Scientist: A tyrosine stands out among the charged side chains on a helical face of our target, a Clostridium protein containing an RNA polymerase sigma-70 region 4 domain. The binder is a nanobody, numbered sequentially along its chain.

Target: MNYSEVKNMLYNYKYLKIKLNDINLILNSNIDIGIDKEKLRSIKPIIENKLQIINNAIDVLDPKEKELVDYIFFNKGKNRHFAIKNNIDESTVGRRKRKIINKLTTLITQ

Starting nanobody: QVQLQESGGGLVQAGGSLRLSCTASGRTFFANRMGWFRQAPGKEREFVATVNWFSGSTDYADSVKGRFTISRDNAKNTVYLQMNSLKPEDTAVYYCAASEGFYARRVENYDYWGQGTQVTVSS

Folding the sequences together gives this model.
């Protein structure tokens, strides 16, 4: 995964978890809702693998980096609000975001 | 929603041991971290320990390092807190908590909470 793909996964992390949960509900259901279950069975392991890879990489981050990931990427918090909360410049938040994405990209491509 | 139910609390003498359990039900798939907090009378709820649900990595409050061990059993949707060498200052209501995030030392980082189980350590 490249930088852009890692960034997108961070912002879409919660959405991917919701999607996987919905796939599991559909696959465990006997109700025919007009959905191609074989396509879902093929997509499921792809989503699971992506989530596992990013989970393991994020777990290596230090506590301050994890706090930024949770606030900014997962909860879509504003850079400005994070900067005020942490008594730092907004530009510092931008730099920390890029450093985290680069660090995660390196960890995942190993 | 995630529902959490603690068990294993009780009265124990100083130097003794207790094992707390927390069983999760509902949408447990969304939790990335599980943890334990405690609240003594007249004090704020404080962090005790946390475990990454998937990797098993752990973190502890300094006051419990070396005495308490957090673990999880994903097959049983259960988190454990093994408490050894208990002291009277460990007396508190212990709460299980679950978080959808990765940073999990503060109360506001946890989205779901159990009702608590009382631990009393007599001198």
């Amino acid at each position: 995964m490249n930088y852009s793909e890692v960034k997108n996964m961070l912002y879409n992390y919660k959405y991917l978890k919701i999607k996987l949960n919905d796939i599991n509900l559909i696959l465990n259901s006997n109700i025919d809702i007009g959905i191609d279950k074989e396509k879902l069975r093929s997509i499921k392991p792809i989503i699971e693998n992506k989530l596992q890879i990013i989970n393991n990489a994020i777990d290596v981050l230090d506590p301050k980096e994890k706090e930024l990931v949770d606030y900014i990427f997962f909860n879509k918090g504003k850079n400005r609000h994070f900067a005020i909360k942490n008594n730092i410049d907004e530009s510092t938040v931008g730099r920390r975001k890029r450093k985290i994405i680069n660090k995660l990209t390196t960890l995942i491509t190993q | 929603q995630v529902q959490l139910q603690e068990s294993g609390g009780g009265l124990v003498q100083a130097g003794g041991s207790l094992r707390l359990s927390c069983t999760a039900s509902g949408r447990t798939f969304f939790a990335n971290r599980m943890g334990w907090f405690r609240q003594a009378p007249g004090k704020e709820r404080e962090f005790v320990a946390t475990v990454n649900w998937f990797s098993g990595s752990t973190d502890y409050a300094d006051s419990v390092k070396g005495r308490f061990t957090i673990s999880r059993d994903n097959a049983k949707n259960t988190v454990y807190l093994q408490m050894n060498s208990l002291k009277p200052e460990d007396t508190a209501v212990y709460y299980c908590a679950a978080s959808e995030g990765f940073y999990a030392r503060r109360v506001e980082n946890y989205d779901y909470w159990g009702q608590g189980t009382q631990v009393t350590v007599s001198s």

Colleague: The structures and the changes in binding are all predictions, with nothing measured. Each round is compared with the parent, the best design so far.

Scientist: The starting design has no reliable pose, so its Y103, in CDR3, has no assignable contacts. Does Y103A push affinity up or down?

Colleague: Up, by a large predicted margin, and this becomes the parent. A103 nestles against the target's K66 and E67, and its backbone hydrogen-bonds to target D70. The tyrosine is probably too bulky to let the loop settle there.

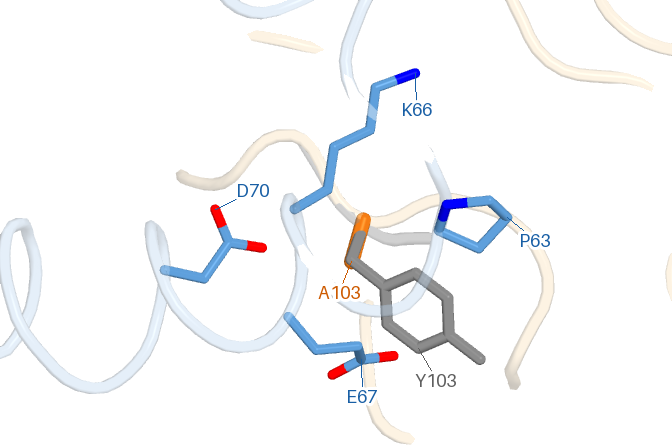
Y103A beside target P63, K66, E67 and D70, with the old side chain gray, the new one orange and target residues blue. Each close-up shows one of several predicted models, with close polar atoms joined by dashes; the discussion ignores those that don't recur across predictions.

Scientist: Next come F29D, A103N and N109R. In CDR1, F29 rests on target K17 and N21, with a backbone bond to K17. A103 sits as you describe, and CDR3's N109 hydrogen-bonds to target E67. Would this variant bind less well?

Colleague: Yes, less well in the prediction. D29 keeps the backbone bond, N103 loses the one to target D70, and R109 only grazes E67. The binder's F102 and R106 also lose their links to D70 and E67. CDR3 seems dislodged, though no single replacement can be blamed.

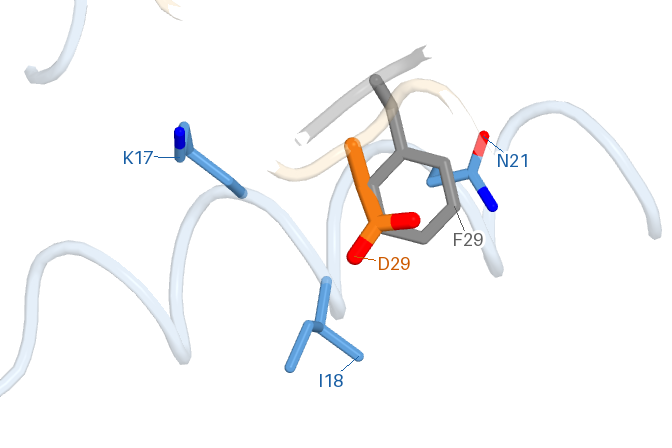
F29D beside target K17, I18 and N21.

Scientist: Suppose the parent acquires F29Y and, in CDR2, F54I. Both phenylalanines touch target K17, and F54 also meets target N55. Which way would binding move?

Colleague: Upward, most likely, and both are carried forward. Y29 retains the backbone bond and the N21 contact, while I54 lies against target Q52 and N55. A branched side chain may fit that helix better than a flat ring, but the credit belongs to the pair.

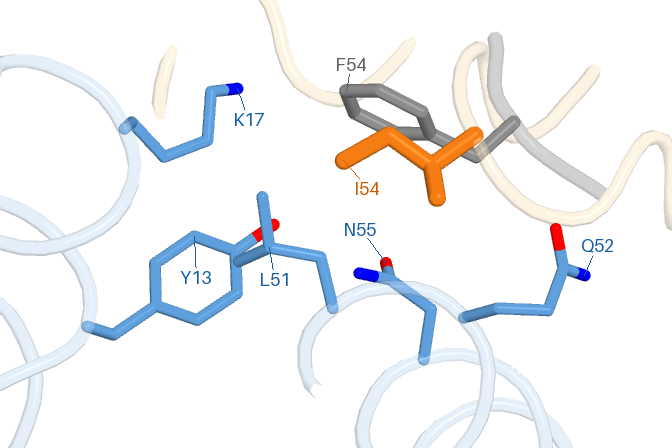
F54I among target Y13, K17, L51, Q52 and N55.

Scientist: With I54 against Q52 and N55, does I54D gain or lose affinity?

Colleague: It loses predicted affinity, even though D54 forms a salt bridge with target K17 and a hydrogen bond to N55. The binder's Y29 and A31 lose their backbone bonds to K17. The new charge pair probably cannot repay those losses and the cost of stripping water from a carboxylate.

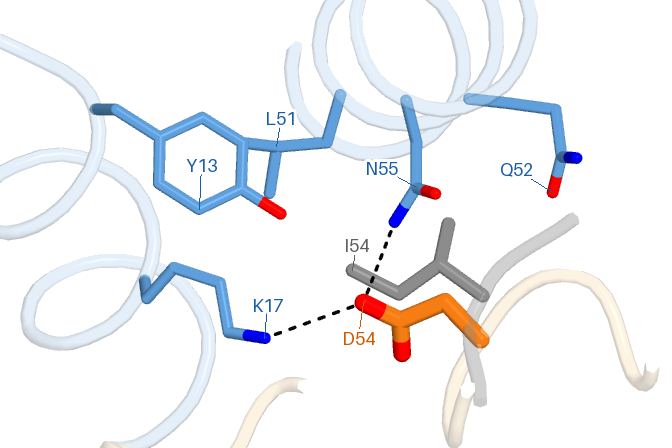
I54D among target Y13, K17, L51, Q52 and N55.

Scientist: In CDR3, N109 bonds to target E67, and D111 has no lasting contact. What's your opinion of N109Y with D111A: up or down?

Colleague: Neither direction, the prediction suggests, so the parent stays. Y109 bonds to E67 and leans on it, while A111 makes no steady contact. The binder's R106 loses its salt bridge to E67 and its E100 gains one with target K14, so the changes may cancel.

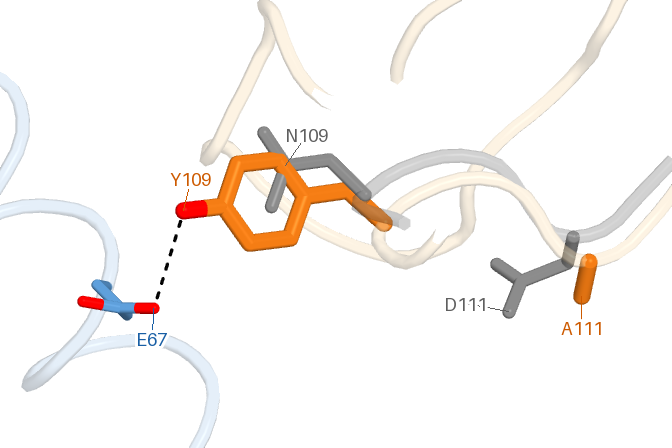
N109Y and D111A, shown with target E67.

Scientist: Consider N32V, N52W and A103Q. CDR1's N32 hydrogen-bonds to target Y13 and K17, CDR2's N52 to target N55 and D59, and A103 adjoins K66 and E67. Would binding be weaker?

Colleague: Yes, far weaker by prediction, with no dependable pose left. Valine and tryptophan cannot reproduce the asparagines' bonding, and glutamine may crowd position 103. Any of these could contribute.

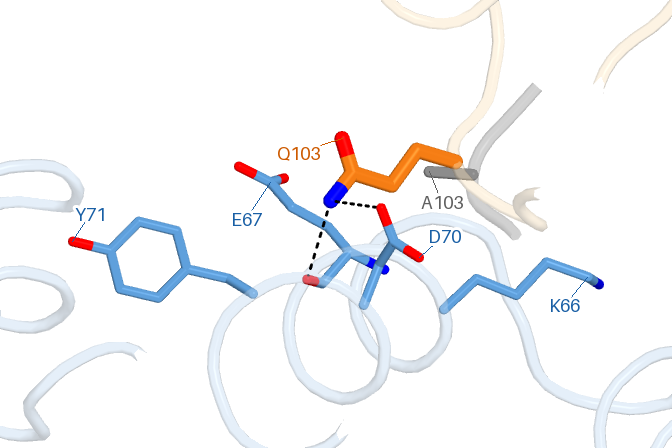
A103Q beside target K66, E67, D70 and Y71.

Scientist: CDR1's A31 bonds to target K17 through its backbone, and A103 touches K66 and E67. Where would A31I with A103G take binding?

Colleague: Most likely a long way down. I31 only brushes K17. G103 keeps the backbone bond to target D70 but loses the packing. Glycine removes a methyl group and loosens the loop, which could be costly, though this round cannot separate the two replacements.

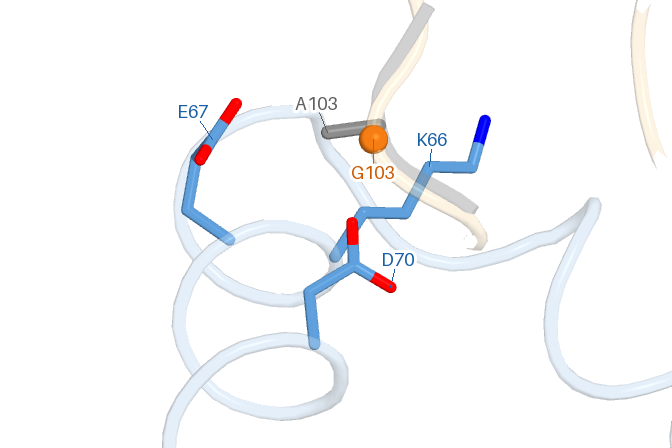
A103G beside target K66, E67 and D70.

Scientist: Take I54D, S55T and R106K. I54 touches target Q52 and N55, the binder's S55 touches N55 and bonds to target D59, and R106 pairs with E67. Is affinity gained or lost?

Colleague: Lost, as modelled. D54 hydrogen-bonds to N55, T55 keeps the D59 bond and K106 keeps the salt bridge, but CDR2 sheds packing. Since I54D is unfavorable alone, it is the likeliest cause.

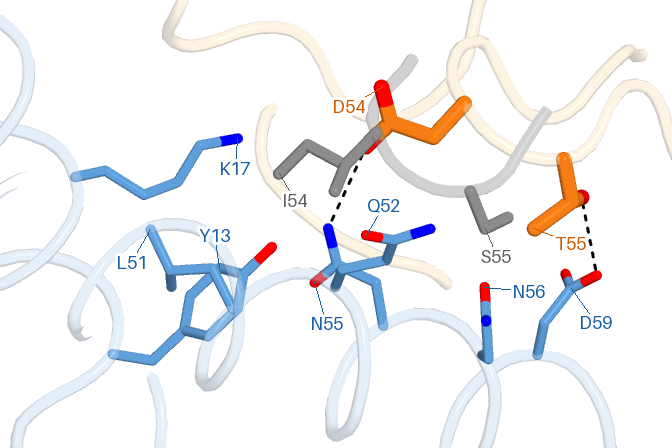
I54D and S55T among target Y13, K17, L51, Q52, N55, N56 and D59.

Scientist: A103 lies between target K66 and E67, with its backbone bonded to D70. Does A103E alone push affinity up or down?

Colleague: Down, in the prediction. E103 keeps those contacts and reaches target P63, but forms no salt bridge with K66. The binder's N32 also loses its bond to K17 and its packing against Y13. A longer, acidic side chain near E67 and D70 may shift the whole binder.

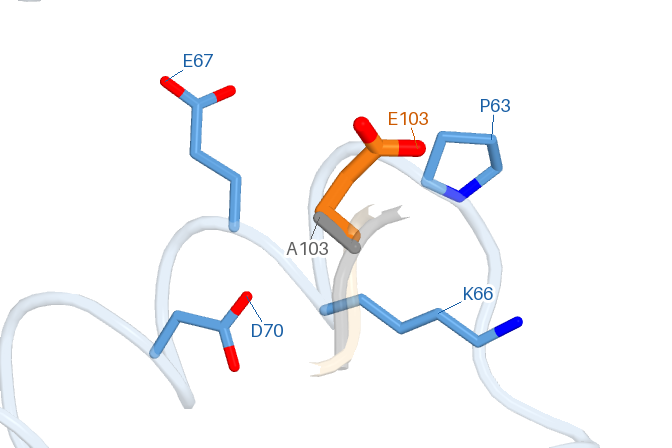
A103E beside target P63, K66, E67 and D70.

Scientist: CDR3's F102 touches target Y13, I58, K66 and V69. Like its neighbor A103, it bonds to D70 through the backbone. Would F102W with A103K bind less well?

Colleague: Yes, far less well in the model, which finds no convincing pose. Enlarging two adjacent residues probably overfills this spot, and the lysine could also be repelled by target K66.

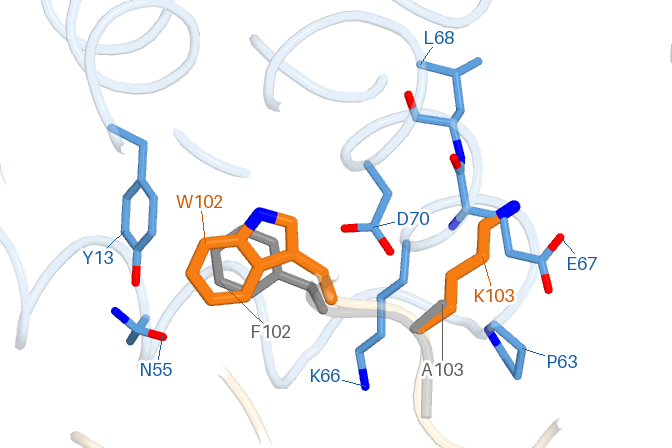
F102W and A103K laid onto the parent's pose, with target Y13, N55, P63, K66, E67, L68 and D70.

Scientist: Y29 touches target N21 and bonds to K17. CDR1's R33 forms a salt bridge with target D59 but lies near the positive K66. Given Y29L and R33A, which way would binding go?

Colleague: Downward, most likely. L29 keeps its predecessor's contacts and adds target L20, whereas A33 has no steady partner. I suspect the lost salt bridge outweighs any relief from repulsion, though R33A is not isolated.

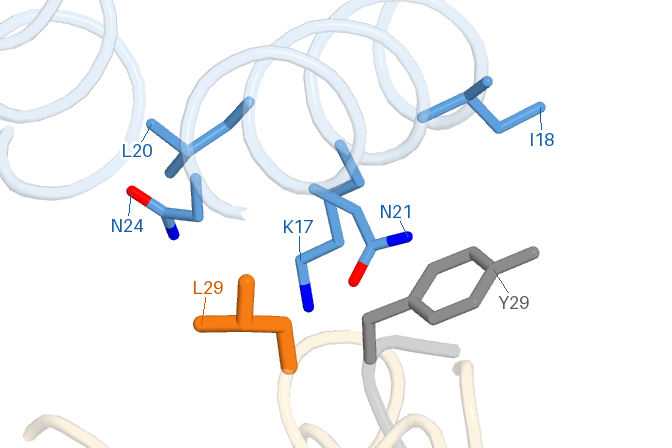
Y29L among target K17, I18, L20, N21 and N24.

Scientist: Now F30L, A31I and W53L. F30 rests on target I18, A31 has its backbone bond to K17, and CDR2's W53 has no lasting contact. Does the variant gain or lose affinity?

Colleague: It gains predicted affinity and becomes the parent. L30 only skims K17, I31 keeps the backbone bond, and L53 still has no steady partner, so the contacts don't explain the gain. It does show that I31 can be accommodated, which points toward glycine as the trouble in the earlier A31I and A103G pairing.

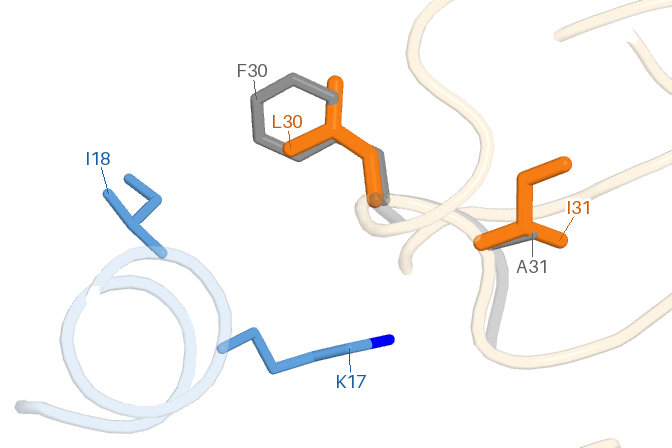
A31I and F30L beside target K17 and I18.

Scientist: In this parent, I54 touches target K17, L51 and N55, with a backbone bond to Q52. F102 sits against target Y13, I58 and V69. Does I54H with F102W send affinity up or down?

Colleague: Down, as computed. W102 keeps those contacts, reaches target F74 and hydrogen-bonds to N55. H54, however, retains only N55, and the binder's N52 loses its bond to that residue. The tryptophan may compete for N55, or histidine may fit poorly where isoleucine sits well.

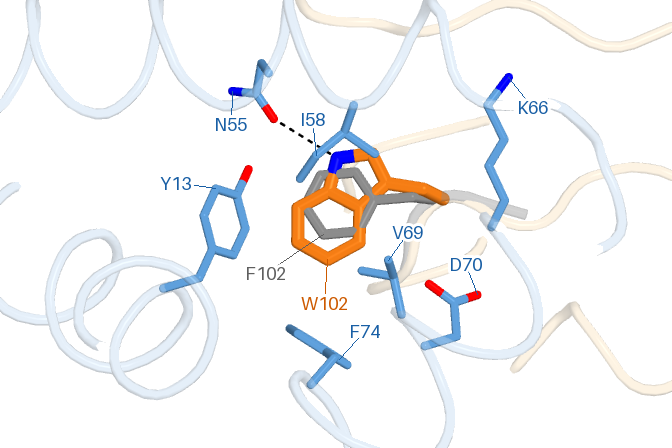
F102W among target Y13, N55, I58, K66, V69, D70 and F74.

Scientist: What about S55M, G101S and F102Y? S55 bonds to target D59, CDR3's G101 lightly touches target D70 and F74, and F102 occupies its hydrophobic patch. Would binding be weaker?

Colleague: Yes, predicted binding falls sharply, and no trustworthy pose remains. Methionine lacks serine's hydroxyl, serine may crowd the glycine's place, and tyrosine brings a polar group to a greasy surface. Their shares cannot be separated.

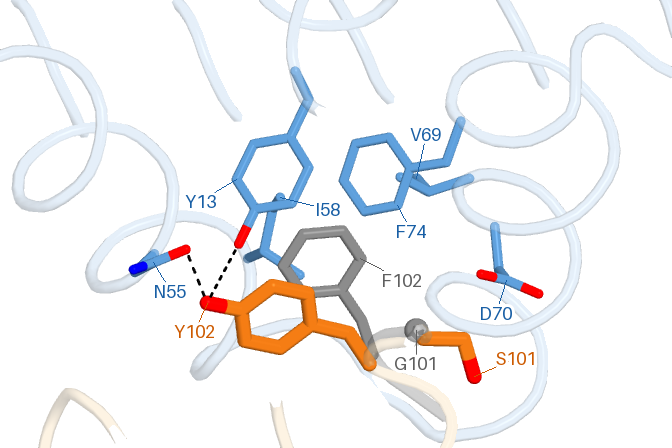
F102Y and G101S among target Y13, N55, I58, V69, D70 and F74.

Scientist: I31 bonds to target K17 through its backbone, and CDR2's S57 rests against target D59. If the parent acquires I31W and S57N, where does binding move?

Colleague: Probably nowhere, so the parent stays. W31 keeps the backbone bond, and N57 adds hydrogen bonds to target N56 and D59. Those new bonds may do little more than replace bonds to water.

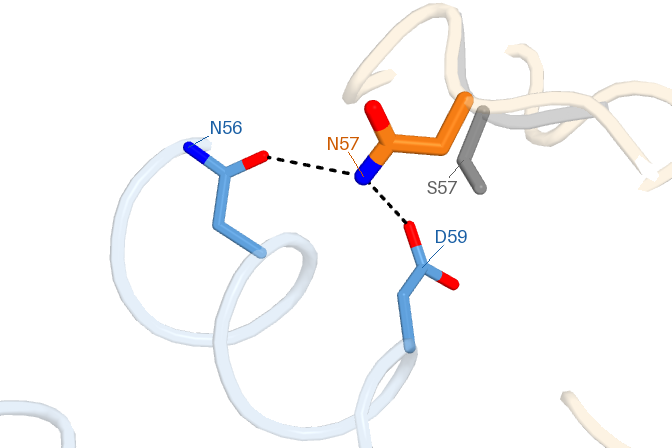
S57N beside target N56 and D59.

Scientist: N32 lies against target Y13 and hydrogen-bonds to both Y13 and K17. Does N32H gain or lose affinity?

Colleague: It loses a great deal of predicted affinity. H32 still touches Y13 and bonds to K17, but the hydrogen bond to Y13 disappears, as does the backbone bond from the binder's I31 to K17. The compact amide seems to bridge the two target residues in a way the ring cannot.

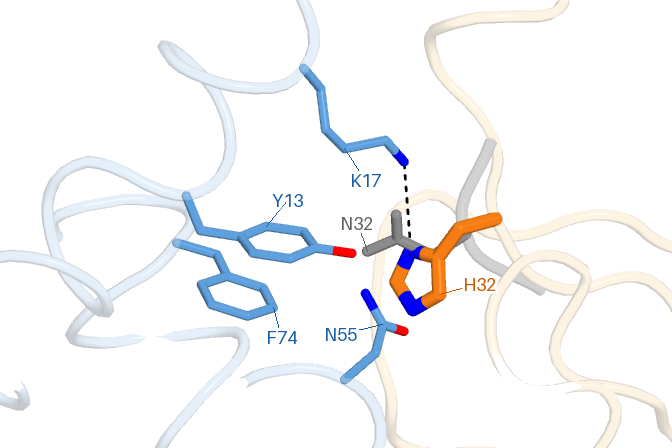
N32H among target Y13, K17, N55 and F74.

Scientist: R106 forms a salt bridge with target E67. Would you expect R106K alone to push affinity up or down?

Colleague: Neither, it seems, and the parent stays. K106 preserves the salt bridge, although the binder's N109 loses its bond to E67. Either positive side chain appears to serve.

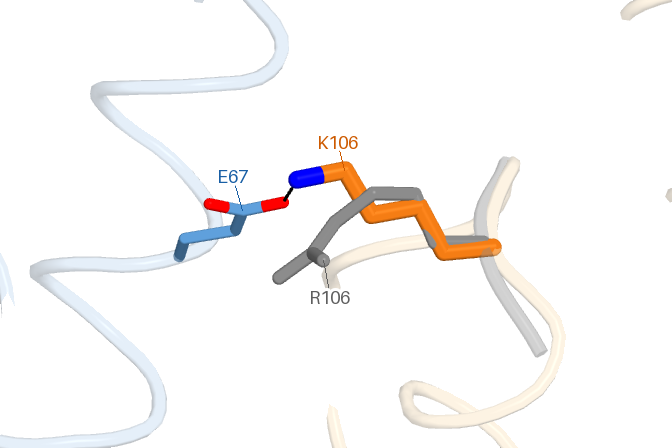
R106K beside target E67.

Scientist: Which design comes out best overall?

Colleague: The one carrying F29Y, F30L, A31I, W53L, F54I and Y103A. It has a confidently modelled interface and far better predicted binding than the start.

Final nanobody: QVQLQESGGGLVQAGGSLRLSCTASGRTYLINRMGWFRQAPGKEREFVATVNLISGSTDYADSVKGRFTISRDNAKNTVYLQMNSLKPEDTAVYYCAASEGFAARRVENYDYWGQGTQVTVSS

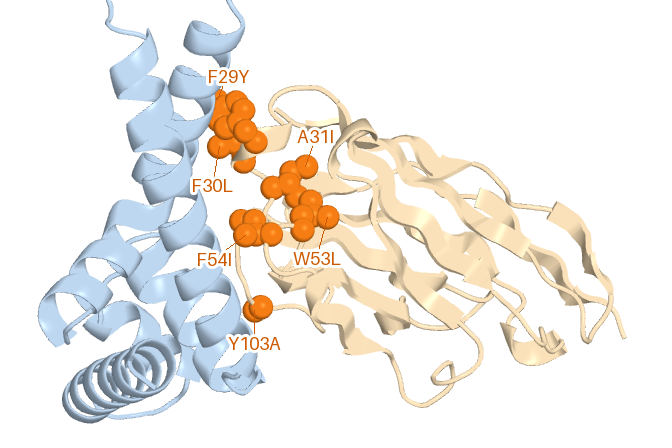
The whole final complex, with the target pale blue, the binder pale orange and side chains that differ from the start as orange spheres.

Scientist: So what does this target want from a binder?

Colleague: In CDR3, the predictions favor alanine at 103, small enough to sit against target K66 and E67, and phenylalanine at 102, against Y13, I58 and V69. Both backbones bond to target D70. Around them, E100 pairs with target K14, and arginine or lysine at 106 pairs with E67.

In CDR1, they favor asparagine at 32 bridging target Y13 and K17, backbone bonds from 29 and 31 to K17, and arginine at 33 facing D59. In CDR2, they favor isoleucine at 54 beside target L51 and N55, with the small polar N52 and S55 bonding to D59. Positions 31, 57 and 109 appear more tolerant.

They argue against bulk or acid at 103, aspartate at 54 and histidine at 32. Glycine at 103 and larger rings at 102 also look unfavorable, although those appear only alongside other replacements. An extra contact is no guarantee of better predicted binding, especially when it disturbs the bonds to target Y13, K17 or D70.